Designing a nanobody against a Kitasatospora acetyltransferase

The binder covers a patch of a GNAT superfamily N-acetyltransferase from Kitasatospora, made up of a strand near the N-terminus, its neighbouring strand and loops, and charged residues on two helices. The binder is a nanobody, with loops CDR1, CDR2 and CDR3 set on a framework. Every structure and change in binding described here is predicted by computation, not measured.

Target sequence: MELIVCDVAPGQVELERDVAPLIRLLRPGLGRGEFAAYAAEAHAQGLVFTAAYDPRGRCLAVAAHRVLATSRGRLLFVDDLVTDPDVRSGGVGSHLLAELAERARQAGCVRLELDSGVSNHGAHRFYHGRRMAIVAFHFAHEL

Starting binder sequence: QVQLQESGGGLVQAGGSLRLSCAASGNTFGLNLMGWYRQAPGKEREFVAAISNNGRTNYADSVKGRFTISRDNAKNTVYLQMNSLKPEDTAVYYCASISFNYWGQGTQVTVSS

Folding the sequences together gives this model.
């Protein structure tokens, strides 16, 4: 299956129509207003949404990502990577991850990083299958 | 409510070149992801090439290296430069707004052996 990859920015119809529904699969509490506010603020901070479409114009997957300068080097951080569960998208997530890795190399990044919820065993299997290593624990304090 | 108008089709000998144009008019909301498709007689319409607003391109394997998609955002126009044409490229070529499913009327490309 051929995939058509493009970026989607705030102000484009595809953001609410195609990107937001997929992001809500991971973040079901982001209603329309909350998603719009988050997307605008995150975009101003350098976040990019990258969508994968099939040739018939169906959005199959989305990645939210940003390039960060850190004391570990320049890196591309993947905030979210979501595929449409209804399309048996075993290759779509891998395609997007490969796309992001290539963008990271072209941007001078030394690595691609992400985190995943401790109970998301399917995502853990997916990332291990792409030979990603666990490199740190993510700690959170609710405020 | 985008209107898409293709032009530049015609008859060409194998090995030759053609350049297709797609002018967009009307409401310009559907122009972020534009592309070309083709349909040969008795076949399903197939993807050829796509270009996003920021210039990122995608190509079908069958045309990689021979076809080049480009766009001029000031003119709301998308182009398909087709080089090294083969009889297998004979088809009606359609311009599309991919994510909005808007289509032009099509332009015939015929490649003679």
């Amino acid at each position: 299956m051929e995939l058509i990859v493009c970026d989607v920015a705030p102000g484009q119809v595809e953001l609410e129509r195609d990107v937001a529904p997929l992001i809500r699969l991971l973040r079901p509490g982001l209603g329309r207003g909350e998603f719009a506010a988050y997307a605008a603020e995150a975009h101003a901070q350098g976040l990019v949404f990258t969508a994968a479409y099939d040739p018939r114009g169906r959005c199959l997957a989305v990645a939210a990502h940003r390039v960060l300068a850190t004391s570990r080097g320049r890196l591309l951080f993947v905030d979210d990577l979501v595929t449409d569960p209804d399309v048996r998208s075993g290759g779509v997530g891998s395609h997007l991850l490969a796309e992001l890795a290539e963008r990271a190399r072209q941007a001078g990044c030394v690595r691609l990083e992400l985190d995943s919820g401790v109970s998301n065993h399917g995502a853990h299997r997916f990332y291990h299958g792409r030979r990603m290593a666990i490199v740190a624990f993510h700690f959170a304090h609710e405020l | 409510q985008v209107q898409l108008q293709e032009s530049g089709g015609g008859l060409v000998q194998a090995g030759g070149s053609l350049r297709l144009s797609c002018a967009a008019s009307g409401n310009t909301f559907g122009l972020n992801l534009m592309g070309w498709y083709r349909q040969a007689p008795g076949k399903e319409r197939e993807f050829v090439a796509a270009i996003s607003n920021n210039g990122r391109t995608n190509y079908a394997d069958s045309v990689k290296g021979r076809f080049t998609i480009s766009r001029d955002n000031a003119k709301n126009t998308v182009y398909l430069q087709m080089n090294s044409l083969k009889p297998e490229d004979t088809a009606v070529y359609y311009c599309a707004s991919i994510s909005f499913n808007y289509w032009g009327q099509g332009t015939q490309v015929t490649v003679s052996s």

Numbering runs sequentially along each chain, without an antibody scheme. Each design is made from, and compared with, the reference: the best design so far, initially the starting binder.

Q: What is the expected outcome of phenylalanine in place of Asn32 and methionine in place of Asn58? In CDR1, Asn32 hydrogen-bonds to target Gln12 and touches Glu14. In CDR2, Asn58 rests against target Ile4 and hydrogen-bonds to the Val5 backbone.

A: Probably greatly diminished binding. No reliable bound arrangement emerges. Both substitutions remove hydrogen-bonding side chains, which may be the cause, but their effects cannot be separated.

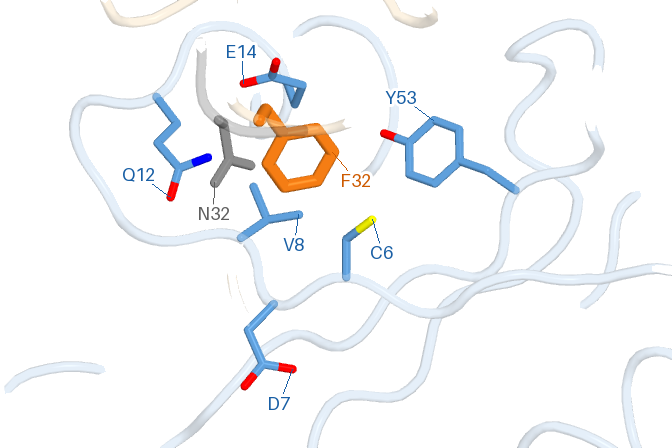
Phenylalanine (orange) in place of binder Asn32 (gray), with target residues including Asp7, Gln12 and Glu14 in blue. These views use one predicted model apiece and draw its polar contacts as dashes; the discussion ignores those that don't recur across predictions.

Q: With threonine in place of Ser99 and leucine in place of Phe100, how does the binder compare with the reference? In CDR3, Ser99 hydrogen-bonds to target Glu14 and, through its own backbone, Arg17, and lies against Tyr53. Binder Phe100 touches target Val13.

A: It is predicted to bind better and becomes the reference. Thr99 keeps serine's contacts, while Leu100 only grazes the helix. Binder Asn32 gains a hydrogen bond to the target Asp7 backbone and binder Phe47 reaches target Glu2, though binder Ile98 eases off target Ile4. The binder may settle slightly differently, with neither substitution individually creditable.

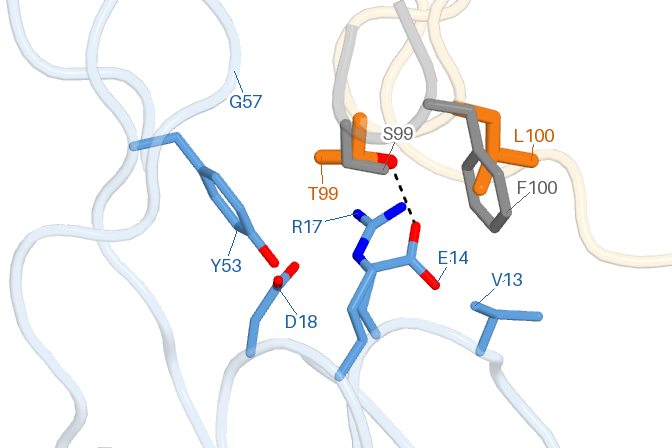
Threonine and leucine in place of binder Ser99 and Phe100, with target Val13, Glu14, Arg17 and Tyr53.

Q: Does aspartate in place of Ser52, a CDR2 residue that just brushes target Cys6, make the binder stickier?

A: Yes, it is modelled as stickier, and this design becomes the reference. Asp52 sits against target Cys6 and hydrogen-bonds to the Asp7 backbone. Binder Asn32 also picks up a bond to target Gln12, and binder Arg56 meets target Arg103. Carboxylates are good acceptors for backbone NH groups, and the gains apparently outweigh the nearby negative charge of target Asp7.

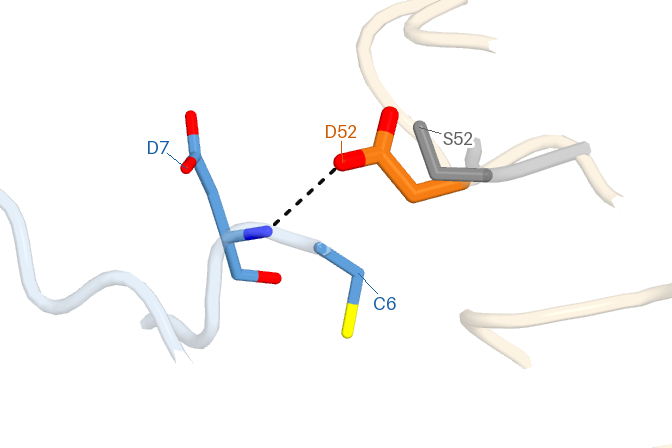
Aspartate in place of binder Ser52, with target Cys6 and Asp7.

Q: Is aspartate in place of Asn53, with serine in place of Ile98, favourable or unfavourable? Asn53 in CDR2 lightly touches target Gln12, and Ile98 in CDR3 skims target Ile4, Pro55 and Gly57.

A: Strongly unfavourable, by prediction. The binder finds no dependable placement, which such light contacts hardly explain. Another acid near an acidic surface may be repelled, or isoleucine may help shape CDR3.

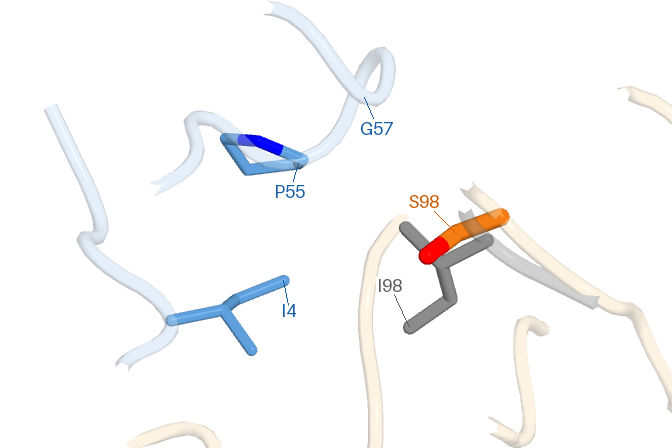
Serine in place of binder Ile98, laid onto the reference pose, with target Ile4, Pro55 and Gly57.

Q: What's the verdict on serine in place of Asn32 and isoleucine in place of Asn58? Asn32 now bonds to target Gln12 and the Asp7 backbone, and Asn58 to the target Val5 backbone.

A: Unfavourable, with much weaker predicted binding. Ser32 keeps the Gln12 bond and Ile58 still touches target Ile4, but neither bonds to the target backbone. Serine is probably too short, and isoleucine's side chain cannot hydrogen-bond.

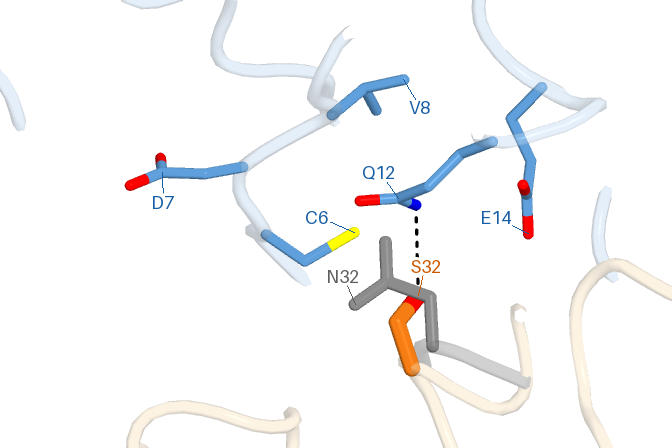
Serine in place of binder Asn32, with target Asp7, Gln12 and Glu14.

Q: What is the expected outcome of tyrosine in place of Thr99, which bonds to target Glu14 and Arg17 and leans on Tyr53?

A: Probably greatly diminished binding. No convincing complex forms in the model. Since serine and threonine both fit here, the aromatic ring is likely too large for the space.

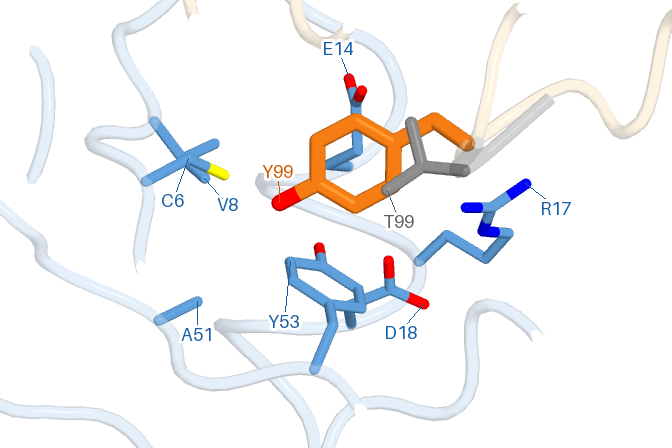
Tyrosine in place of binder Thr99, laid onto the reference pose, with target Glu14, Arg17 and Tyr53.

Q: With asparagine in place of Leu100, which grazes target Val13, Glu14 and Arg17, how does the binder compare with the reference?

A: It is predicted to bind comparably, so leucine stays. Asn100 adds a hydrogen bond to target Arg17, which perhaps only repays the cost of giving up bonds to water.

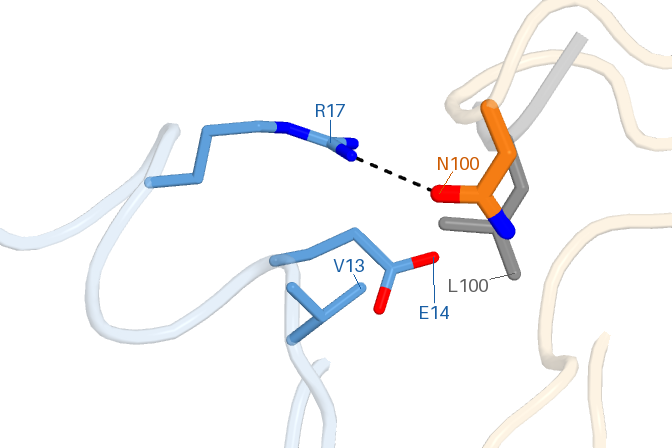
Asparagine in place of binder Leu100, with target Val13, Glu14 and Arg17.

Q: Does tyrosine in place of Arg56 make the binder stickier? This CDR2 arginine forms salt bridges with target Asp7 and Glu99 but lies against the positively charged target Arg103.

A: No, it is modelled as about equally sticky, and arginine stays. Tyr56 rests on target Val5, Glu99 and Arg103 and hydrogen-bonds to Glu99, while binder Asn58 gains packing against Val5. Added packing and relief from repulsion plausibly balance the lost salt bridges.

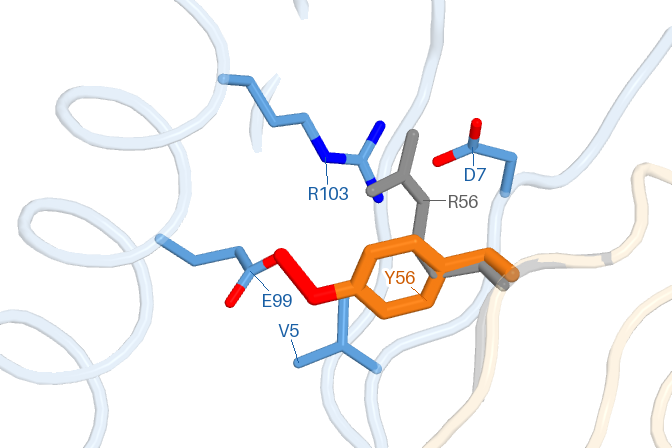
Tyrosine in place of binder Arg56, with target Val5, Asp7, Glu99 and Arg103.

Q: Is tyrosine in place of both Asn53 and Asn58 favourable or unfavourable? The first brushes target Gln12, and the second holds target Ile4 and the Val5 backbone.

A: The prediction is strongly unfavourable. Binder Tyr53 lies against target Asp7 and Gln12, binder Tyr58 keeps the Val5 bond, and binder Ala50 meets target Ile4. However, binder Asp52 loses its bond to the target Asp7 backbone. The rings may shift CDR2 along the strand at a cost that extra packing cannot cover.

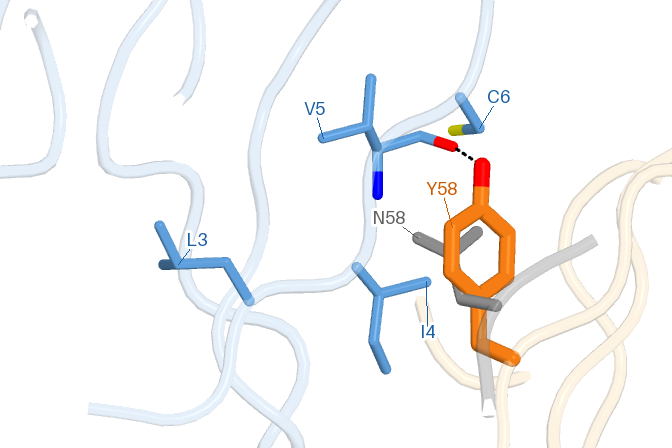
Tyrosine in place of binder Asn58, with target Leu3, Ile4, Val5 and Cys6.

Q: What's the verdict on valine alone in place of Asn58, which touches target Ile4 and bonds to the Val5 backbone?

A: Unfavourable, with weaker computed binding. Val58 retains the Ile4 contact without the backbone bond, and binder Asn32 loses its bond to target Gln12. Binder Asp52 is no longer close to the charge of target Asp7, apparently too small a compensation. This single substitution suggests that the polar group at position 58 matters.

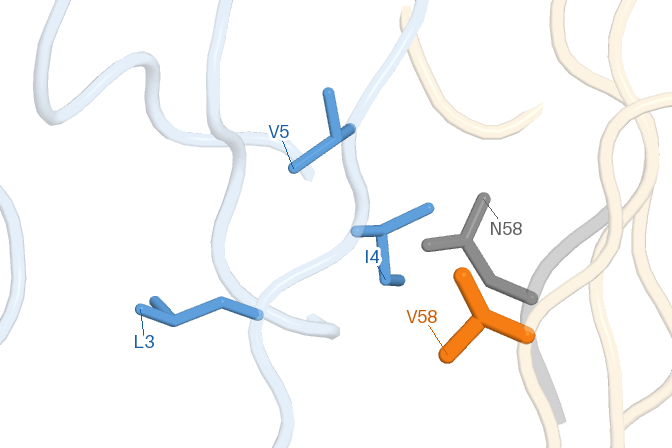
Valine in place of binder Asn58, with target Leu3, Ile4 and Val5.

Q: What is the expected outcome of tyrosine in place of Asn58 and leucine in place of Ile98? Asn58 engages target Ile4 and Val5, while Ile98 skims target Ile4, Pro55 and Gly57.

A: Probably greatly diminished binding. Tyr58 keeps the Val5 bond, and Leu98 makes only glancing contact. Binder Asp52 loses its hold on target Cys6 and the Asp7 backbone, and binder Asn32 its bond to target Gln12. Both designs with Tyr58 disturb Asp52, which points to bulk at 58, although neither isolates it.

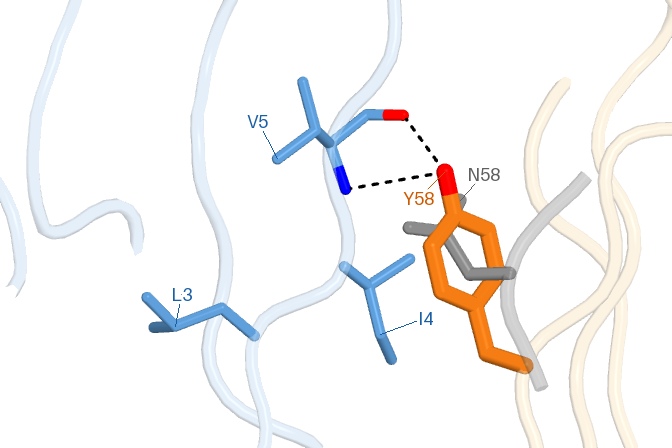
Tyrosine in place of binder Asn58, with target Leu3, Ile4 and Val5.

Q: With histidine in place of Asp52 and proline in place of Thr99, how does the binder compare with the reference? Asp52 bonds to the target Asp7 backbone, and Thr99 to target Glu14 and Arg17.

A: It is predicted to bind far worse. Its position on the target is uncertain. Proline has neither a hydroxyl nor a backbone NH, and histidine is a bulky stand-in for a carboxylate, so either could be responsible.

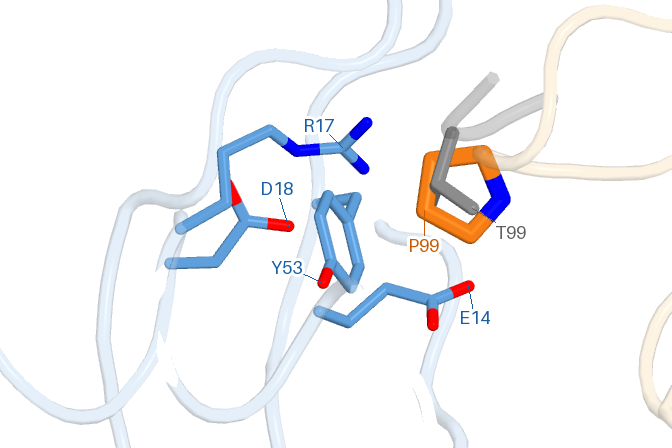
Proline in place of binder Thr99, with target Glu14, Arg17, Asp18 and Tyr53.

Q: Does leucine in place of Ala50, with aspartate in place of Thr99, make the binder stickier? Ala50 in CDR2 scarcely reaches target Ile4, while Thr99 engages target Glu14, Arg17 and Tyr53.

A: No, it is modelled as far less sticky, without a trustworthy bound structure. Asp99 would put a negative charge beside target Glu14, and Leu50 might crowd target Ile4.

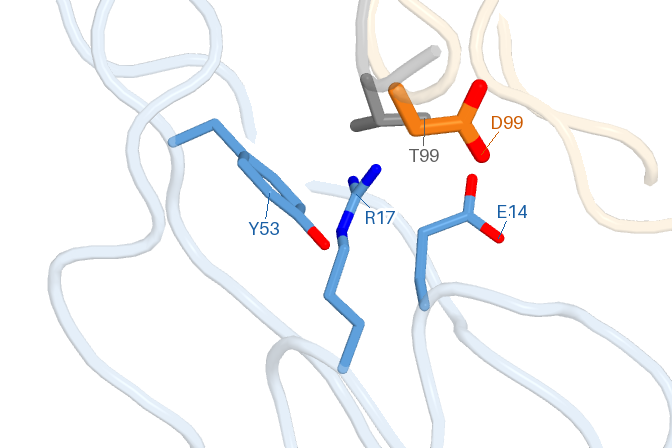
Aspartate in place of binder Thr99, laid onto the reference pose, with target Glu14, Arg17 and Tyr53.

Q: Is serine in place of both Phe29 and Asn58 favourable or unfavourable? Phe29 in CDR1 has no lasting target contact, while Asn58 touches target Ile4 and bonds to the Val5 backbone.

A: Favourable, by prediction, and this design becomes the reference. Ser58 preserves asparagine's contacts, and Ser29 likewise has no consistent contact, so the contacts do not explain the gain. A smaller polar residue may fit the strand more easily, or CDR1 may benefit indirectly.

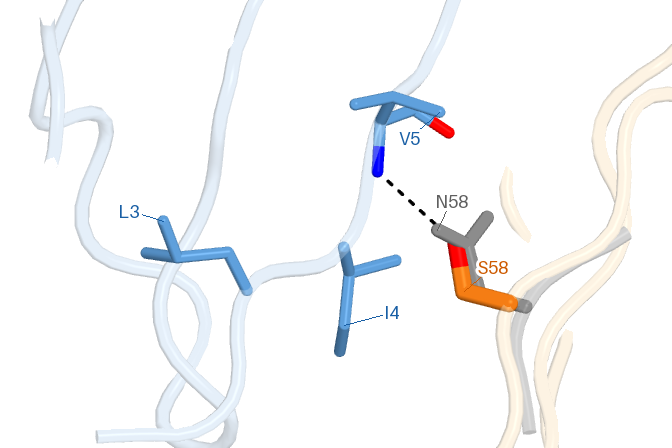
Serine in place of binder Asn58, with target Leu3, Ile4 and Val5.

Q: What's the verdict on arginine in place of Leu33 and leucine in place of Asn54? Leu33 in CDR1 nestles against target Ile4, Cys6 and Tyr53, and Asn54 in CDR2 brushes target Asp7.

A: Unfavourable, with much weaker expected binding. No clear binding arrangement emerges. Placing a charge against that hydrophobic patch is the likelier cause, though Leu54 may contribute.

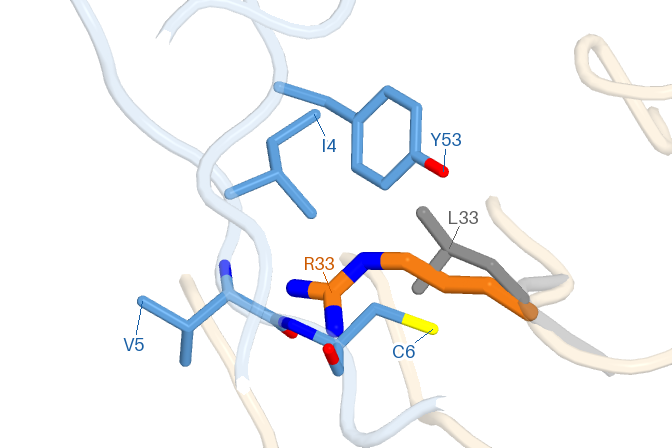
Arginine in place of binder Leu33, laid onto the reference pose, with target Ile4, Val5, Cys6 and Tyr53.

The best design overall carries serine in place of Phe29 and Asn58, aspartate in place of Ser52, threonine in place of Ser99 and leucine in place of Phe100. It is predicted to bind far better than the starting binder, with a confidently modelled interface.

Final binder sequence: QVQLQESGGGLVQAGGSLRLSCAASGNTSGLNLMGWYRQAPGKEREFVAAIDNNGRTSYADSVKGRFTISRDNAKNTVYLQMNSLKPEDTAVYYCASITLNYWGQGTQVTVSS

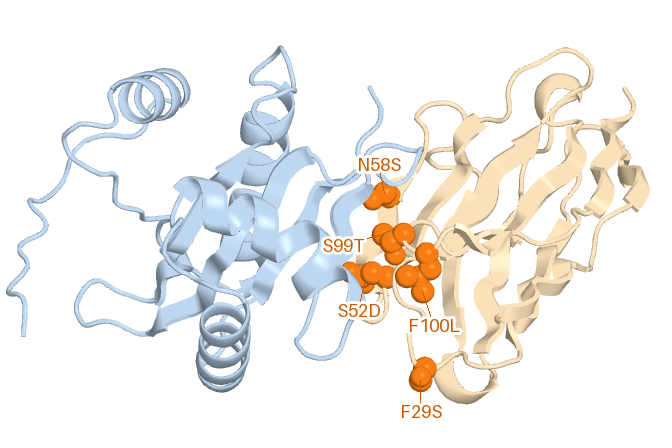
The whole final complex, with the target pale blue, the binder pale orange and side chains that differ from the start as orange spheres.

For this target, the predictions favour compact polar side chains that hydrogen-bond to the backbone of the N-terminal strand: binder Asn32 and Asp52 to target Asp7, and serine or asparagine at binder position 58 to target Val5. Beside them, hydrophobic binder Leu33 covers target Ile4, Cys6 and Tyr53, while the framework aromatics Tyr37 and Phe47, never varied, rest on target Pro55. Binder position 99 suits a small hydroxyl-bearing residue facing target Glu14. Positions 56 and 100 appear more tolerant, accepting tyrosine and asparagine respectively.

The predictions argue against a large ring at binder position 99 and a nonpolar side chain at 58. Less certainly, because the substitutions come in pairs, they also disfavour bulk at 32 or 58, charge at 33, and aspartate or proline at 99. Above all, they favour keeping the hydrogen bonds to the target strand over adding contacts at their expense.